# Tuning a nanobody against an ArsR-type domain

The target is an HTH arsR-type domain-containing protein from Pseudomonadota, possibly one domain of a longer chain.

Target sequence: MNTMIQAGAKSEQGRVFELAAELFAVLATPMRLQVLSALCEREKSVSELLAEIDTTQPNLSQHLAVLYRTGVVAKRKEGTQVIYRVQSEKAVALCRGVCTQIAIELDEPDALPPGQAISPAQIARPC

Starting nanobody: DVQLQASGGGSVQAGGSLRLSCVASQNTLFFGAMGWYRQVPGSQRERVALIKDDGTSYAGSVEGRFTISRDNAKNSIYLQMNNLKPEDSAVYYCRAFAFGRYWGQGTQVTVSS

In silico complex, binder last:
């Protein structure tokens, strides 16, 4: 086994993990998931998003800035308003796939809630 | 909000076939899922079939007899039910999963002995 080959594979795999972790971090906020859910229906203005999501304009604008800066959403001006749309196919695929699987599991009569499948008490063992 | 319109129920003799259709008001199959559930009076709804981007799944009692399929252009799914048995008699409901969970109205399937 060549050390050069091993280093190259680790470097490429390491870069993939870094990019994935950045995307996961952007998506790890319920507010940003709600924004993506609303935009998957169609593109929307800030006013339309505020009507659907229980939050303040400054808070929504902060999350939209994160989503825009990271390329998850795109925007354009239309007259006096800004219109947002989903841009990242991988972000939508990840969010929709995970949320779909969680929703399917919630339909199962004996399924544990996904957020409680591994509780702190079951893992922590604070002896 | 997602609206689901199911149709195609009816009465058939045992061994017969029916095809159910469900149309969604939005694209719920893009990285989502849709399926069919059924309910006999006095019982909970049970999942009959599910379709996702990466495949399909079936309840054991219908595997080999029922086939779920999709038409992405029409935002629709279908359930082809062959070799129907009296125990398949139920109200059939369309279900969609796309950030949320949505039900359609039921359609009655009745299989006579």
């Amino acid at each position: 086994m060549n050390t050069m080959i091993q280093a190259g594979a680790k470097s490429e795999q390491g870069r993939v993990f870094e990019l994935a972790a950045e995307l996961f971090a952007v998506l790890a906020t319920p507010m940003r998931l709600q924004v993506l859910s609303a935009l998957c229906e169609r593109e929307k203005s800030v006013s339309e998003l505020l009507a659907e999501i229980d939050t303040t304009q400054p808070n929504l604008s902060q999350h939209l800035a994160v989503l825009y800066r990271t390329g998850v959403v795109a925007k354009r001006k239309e007259g006096t308003q800004v219109i947002y749309r989903v841009q990242s196919e991988k972000a939508v695929a990840l969010c929709r796939g995970v949320c779909t699987q969680i929703a399917i599991e919630l339909d199962e009569p004996d399924a544990l809630p996904p957020g409680q499948a591994i509780s702190p008490a079951q893992i922590a063992r604070p002896c | 909000d997602v609206q689901l319109q199911a149709s195609g129920g009816g009465s058939v003799q045992a061994g017969g076939s029916l095809r159910l259709s469900c149309v969604a008001s939005q694209n719920t199959l893009f990285f989502g899922a849709m399926g069919w559930y059924r309910q006999v009076p006095g019982s909970q709804r049970e999942r009959v079939a599910l379709i996702k981007d990466d495949g399909t799944s079936y309840a054991g009692s219908v595997e080999g007899r029922f086939t779920i399929s999709r038409d992405n252009a029409k935002n629709s799914i279908y359930l082809q039910m062959n070799n129907l048995k009296p125990e398949d008699s139920a109200v059939y409901y369309c279900r969609a999963f796309a950030f949320g969970r949505y039900w359609g109205q039921g359609t009655q399937v009745t299989v006579s002995s």

The site is mostly helical, comprising target residues between Leu33 and Glu41 and between Val92 and Glu108. Numbering is sequential along each chain, not an antibody scheme. All structures and outcomes come from computation, not experiment. Each mutant is built from and compared with the working design, the best so far.

## 1. F97R/R101Q

Problem: What does F97R/R101Q do in CDR3?

Solution: The mutant scores below the working design. Binder Phe97 lies against target Ala103, Ile104 and Asp107, and binder Arg101 forms a salt bridge with Asp107. No reliable pose emerges, but losing the ring or the bridge could explain the drop.

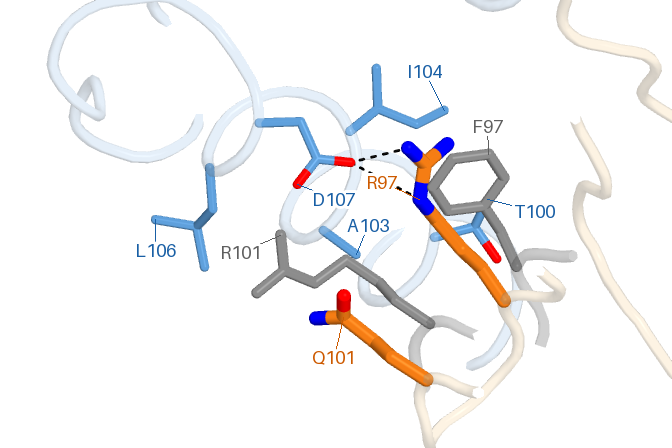
F97R/R101Q near target Ala103, Ile104 and Asp107, with old side chains gray, new ones orange and target residues blue. In every panel, a dashed line is a polar contact in that particular model; the discussion ignores those that don't recur across predictions.

## 2. F30I/G32N

Problem: How does F30I/G32N fare in CDR1?

Solution: The calculation disfavors it. Both original residues only graze target Arg96, and the mutant's placement is uncertain, so contacts offer no explanation.

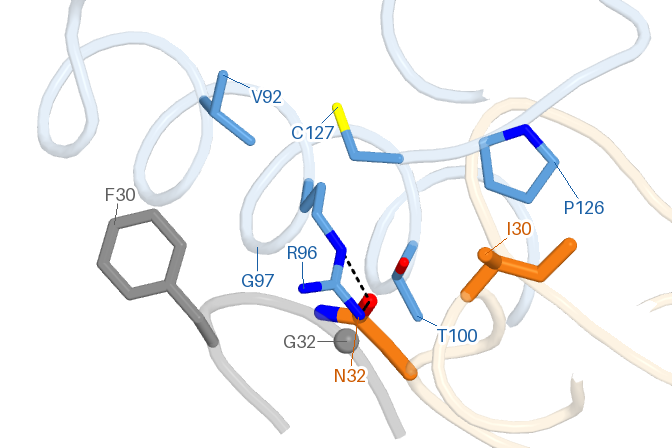
F30I/G32N near target Arg96 and Thr100.

## 3. A33Y/F99Y

Problem: What follows from A33Y/F99Y, in CDR1 and CDR3?

Solution: Weaker binding is expected. Binder Phe99 nestles among target Ser37, Cys40, Cys95, Arg96 and Cys99, while binder Ala33 skims Thr100 and Ile104. An added hydroxyl or a bulky ring may fit poorly, though the pose is unresolved.

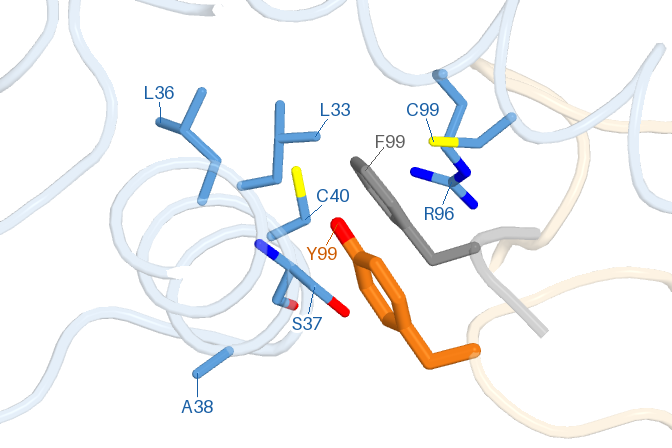
F99Y, overlaid on the earlier pose, near target Ser37, Cys40 and Cys99.

## 4. F30L/R95Y

Problem: How does F30L/R95Y, in CDR1 and CDR3, compare?

Solution: It is far less likely to bind, by the model. Tyrosine cannot reproduce binder Arg95's salt bridge with target Asp107, a likelier cost than replacing the lightly engaged Phe30. No dependable pose confirms this.

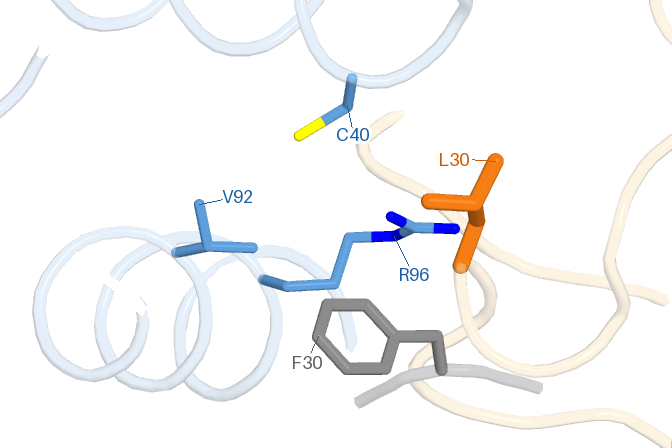
F30L, overlaid on the earlier pose, near target Cys40 and Arg96.

## 5. A33V/F99M

Problem: What about A33V/F99M, in the same loops?

Solution: This is computed to be unfavorable. Flexible methionine may fill the target's cysteine-lined patch less well than Phe99, or valine may crowd the helix. With no settled pose, both remain guesses.

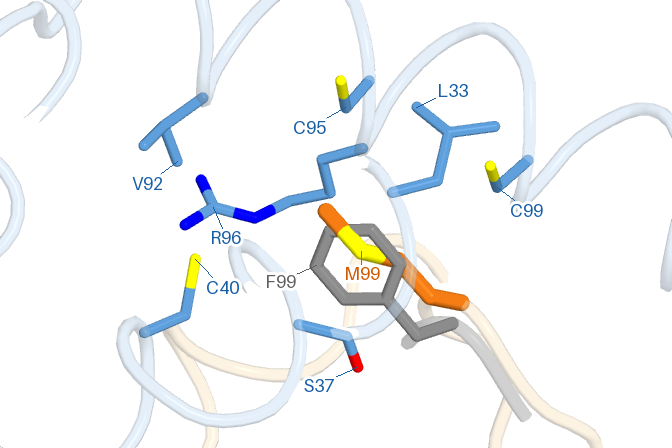
F99M near target Cys40, Cys95 and Cys99.

## 6. L50N/A98L

Problem: What does L50N/A98L do in CDR2 and CDR3?

Solution: It scores far below the working design and has no trustworthy placement. Binder Leu50 covers target Ile104, a nonpolar partner ill suited to asparagine. Binder Ala98 abuts target Arg96, where leucine may lack room.

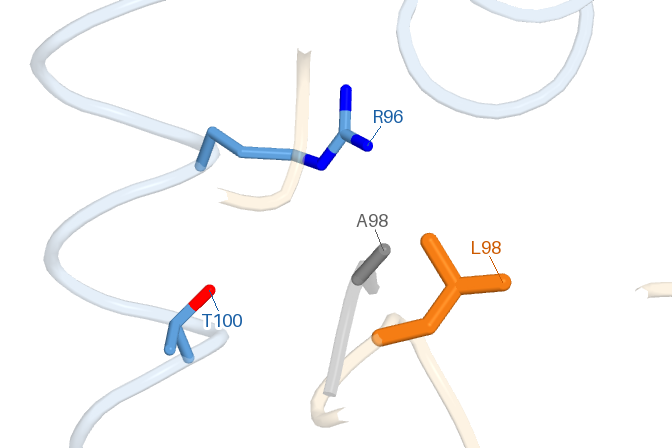
A98L, overlaid on the earlier pose, near target Arg96 and Thr100.

## 7. N27A/A98S

Problem: How does N27A/A98S, in CDR1 and CDR3, fare?

Solution: The calculation favors it, and it becomes the working design. Binder position 27 loses its backbone hydrogen bond to target Arg96, but Ser98 hydrogen-bonds to Arg96 and, through its backbone, to Thr100. The pose shifts, bringing binder Phe30 against Arg96. A small polar residue seems to suit position 98, although neither edit is tested alone.

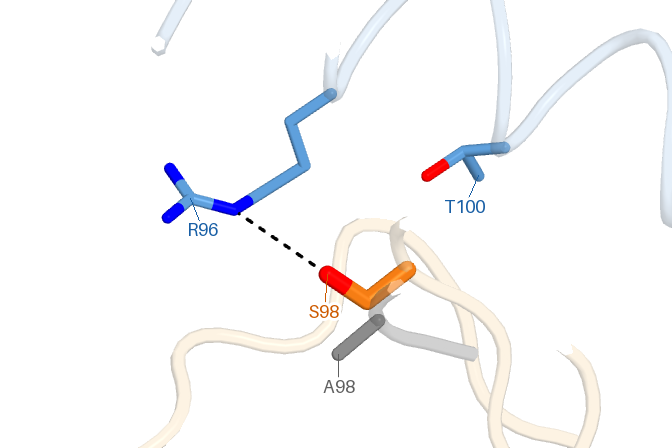
A98S beside target Arg96 and Thr100.

## 8. R95H/R101K

Problem: What happens with R95H/R101K in CDR3?

Solution: The mutant is expected to be a weaker binder. Binder Lys101 keeps the salt bridge to target Asp107 but leaves Ala103, while the shorter, mostly neutral His95 only brushes Asp107. Binder Arg47 gains a bridge to Asp107 in the shifted pose, apparently without compensating.

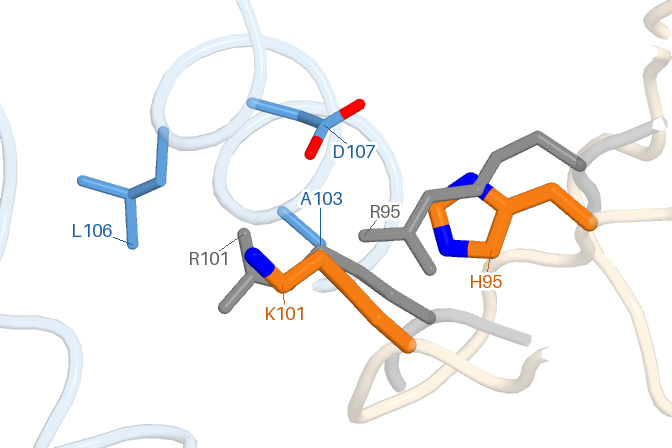
R95H/R101K near target Ala103, Leu106 and Asp107.

## 9. R95H/S98H

Problem: And R95H/S98H, in the same loop?

Solution: This is computed to be strongly unfavorable. The pose is undetermined, but besides removing binder Arg95, the mutant puts a ring where Ser98 closely approaches target Arg96 and Thr100. Crowding is plausible, as with leucine there.

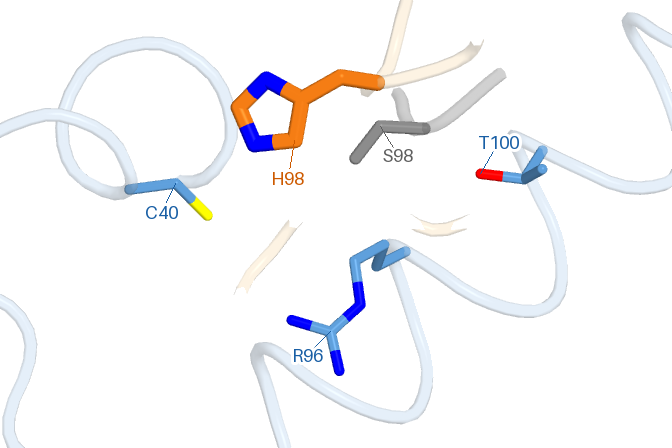
S98H near target Arg96 and Thr100.

## 10. L29I/F30M

Problem: What does L29I/F30M do in CDR1?

Solution: It scores above the working design and replaces it. Binder Met30 retains phenylalanine's packing and backbone hydrogen bond with target Arg96, while Ile29 touches Glu41 more lightly than leucine. The pose moves, but these contacts do not explain the gain.

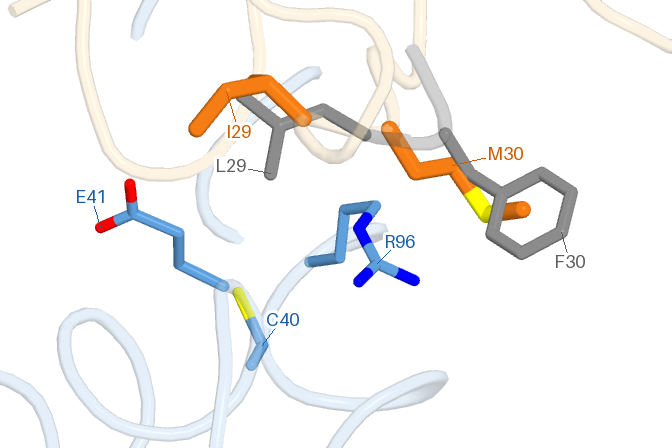
L29I/F30M near target Cys40, Glu41 and Arg96.

## 11. Q26R/G32Q

Problem: How does Q26R/G32Q compare in CDR1?

Solution: Much weaker binding is predicted. Binder Arg26 loses glutamine's faint contact with target Glu41, despite their opposite charges. Gln32 presses against target Arg96 and Thr100, which glycine only skims, and the pose shifts. The loop may need glycine's compactness or flexibility.

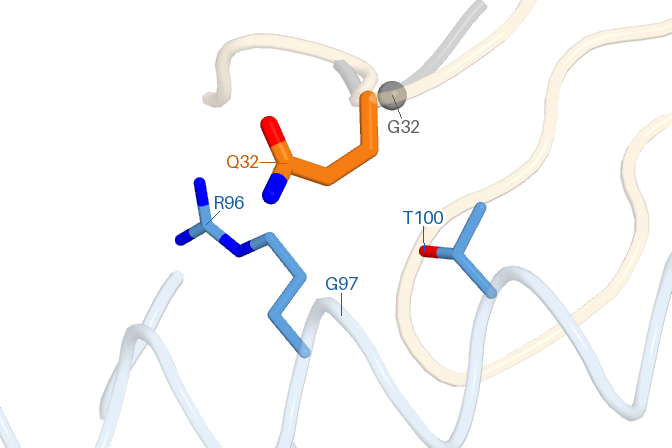
G32Q beside target Arg96 and Thr100.

## 12. F97Y/R101Y

Problem: What follows from F97Y/R101Y in CDR3?

Solution: The calculation strongly disfavors it. Binder Tyr97 adds hydrogen bonds to target Thr100 and Asp107, but Tyr101 abandons Ala103, Leu106 and the Asp107 salt bridge for Ile123. As the pose shifts, binder Ser98 and Phe99 also lose contacts. The missing arginine is the likelier cause.

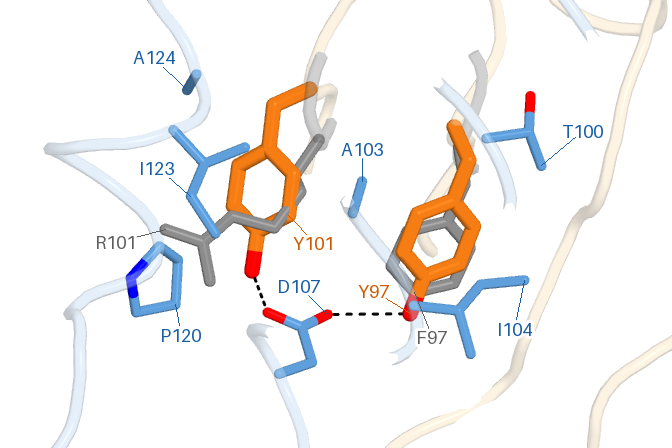
F97Y/R101Y near target Ala103, Asp107 and Ile123.

## 13. S98A/R101Q

Problem: What about S98A/R101Q, also in CDR3?

Solution: It is less likely to bind, by the model. Binder Ala98 loses the backbone-to-backbone hydrogen bond with target Thr100. Neutral Gln101 keeps Ala103 but loses Leu106 and the Asp107 bridge. Either loss could matter, and the pose also moves.

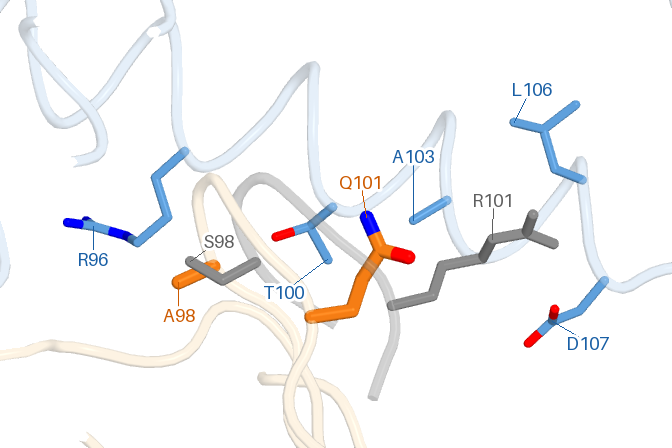
S98A/R101Q near target Thr100, Ala103 and Asp107.

## 14. T28N/F97Y

Problem: How does T28N/F97Y, in CDR1 and CDR3, fare?

Solution: It is expected to be a stronger binder and becomes the working design. Binder Asn28 lies against target Cys40 and hydrogen-bonds to its backbone, where threonine makes only glancing contact. Tyr97 preserves the ring's packing and hydrogen-bonds to target Asp107, which binder Tyr37 releases. Either edit may help, and the result suggests that R101Y drives the loss in mutant 12.

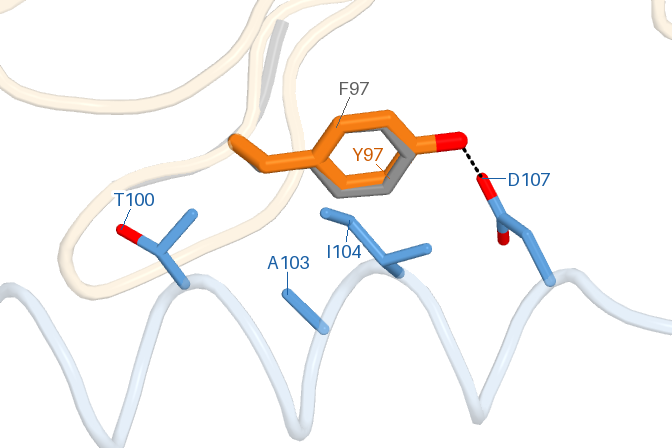
F97Y beside target Thr100, Ala103, Ile104 and Asp107.

## 15. G32N/G100N

Problem: What does G32N/G100N do in CDR1 and CDR3?

Solution: The mutant scores below the working design. Binder Asn32 meets target Thr100 and hydrogen-bonds to Arg96, while Asn100 merely brushes target Ser37. Contacts form elsewhere too, but binder Gln26, Asn28 and Phe31 lose packing, suggesting that the added side chain disturbs CDR1.

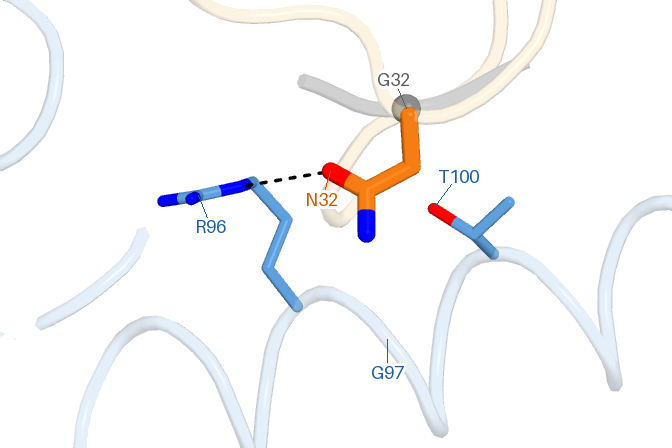
G32N beside target Arg96 and Thr100.

## 16. G32N/R101S

Problem: What happens with G32N/R101S, in the same loops?

Solution: This is computed to be unfavorable. Binder Asn32 again bonds to target Arg96, with the same CDR1 packing losses. Short, neutral Ser101 gives up arginine's hold on target Ala103, Leu106 and Asp107. Both edits may contribute.

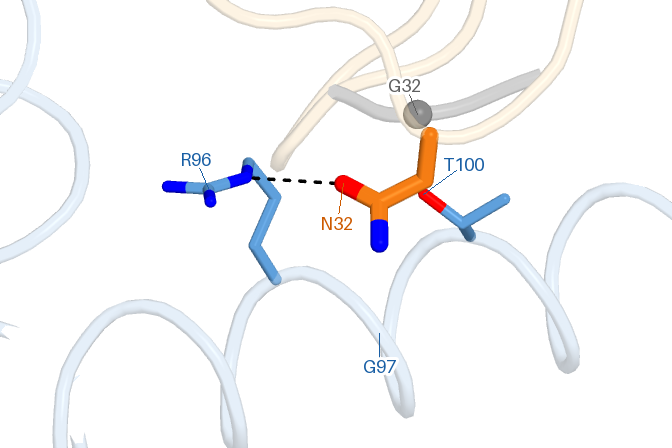
G32N near target Arg96, Gly97 and Thr100.

## What this target wants

The best design is mutant 14, carrying N27A/T28N/L29I/F30M/F97Y/A98S. It scores far above the start, though its predicted interface is only moderately confident.

Final sequence: DVQLQASGGGSVQAGGSLRLSCVASQANIMFGAMGWYRQVPGSQRERVALIKDDGTSYAGSVEGRFTISRDNAKNSIYLQMNNLKPEDSAVYYCRAYSFGRYWGQGTQVTVSS

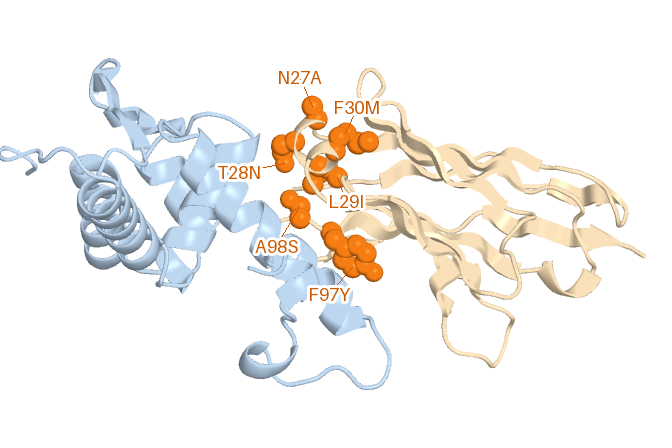
The final complex, with the target pale blue, the binder pale orange and changed side chains as orange spheres.

The predictions favor a CDR3 that combines charge with aromatic packing. Binder Arg95 and Arg101 pair with target Asp107, Tyr97 covers Thr100, Ala103 and Ile104 while bonding to Asp107, and Phe99 fills the patch around Cys40, Cys95 and Cys99. Small, polar Ser98 brings the binder's backbone close to target Thr100.

Around this core, the favored design places binder Asn28 at target Cys40, Phe31 against Arg96, nonpolar Leu50 on Ile104, and Arg47 in a salt bridge with Glu108.

The calculations argue against replacing binder Arg95, Arg101, Phe99 or Gly32, and against bulk at position 98. Because the edits come in pairs, these preferences remain inferences.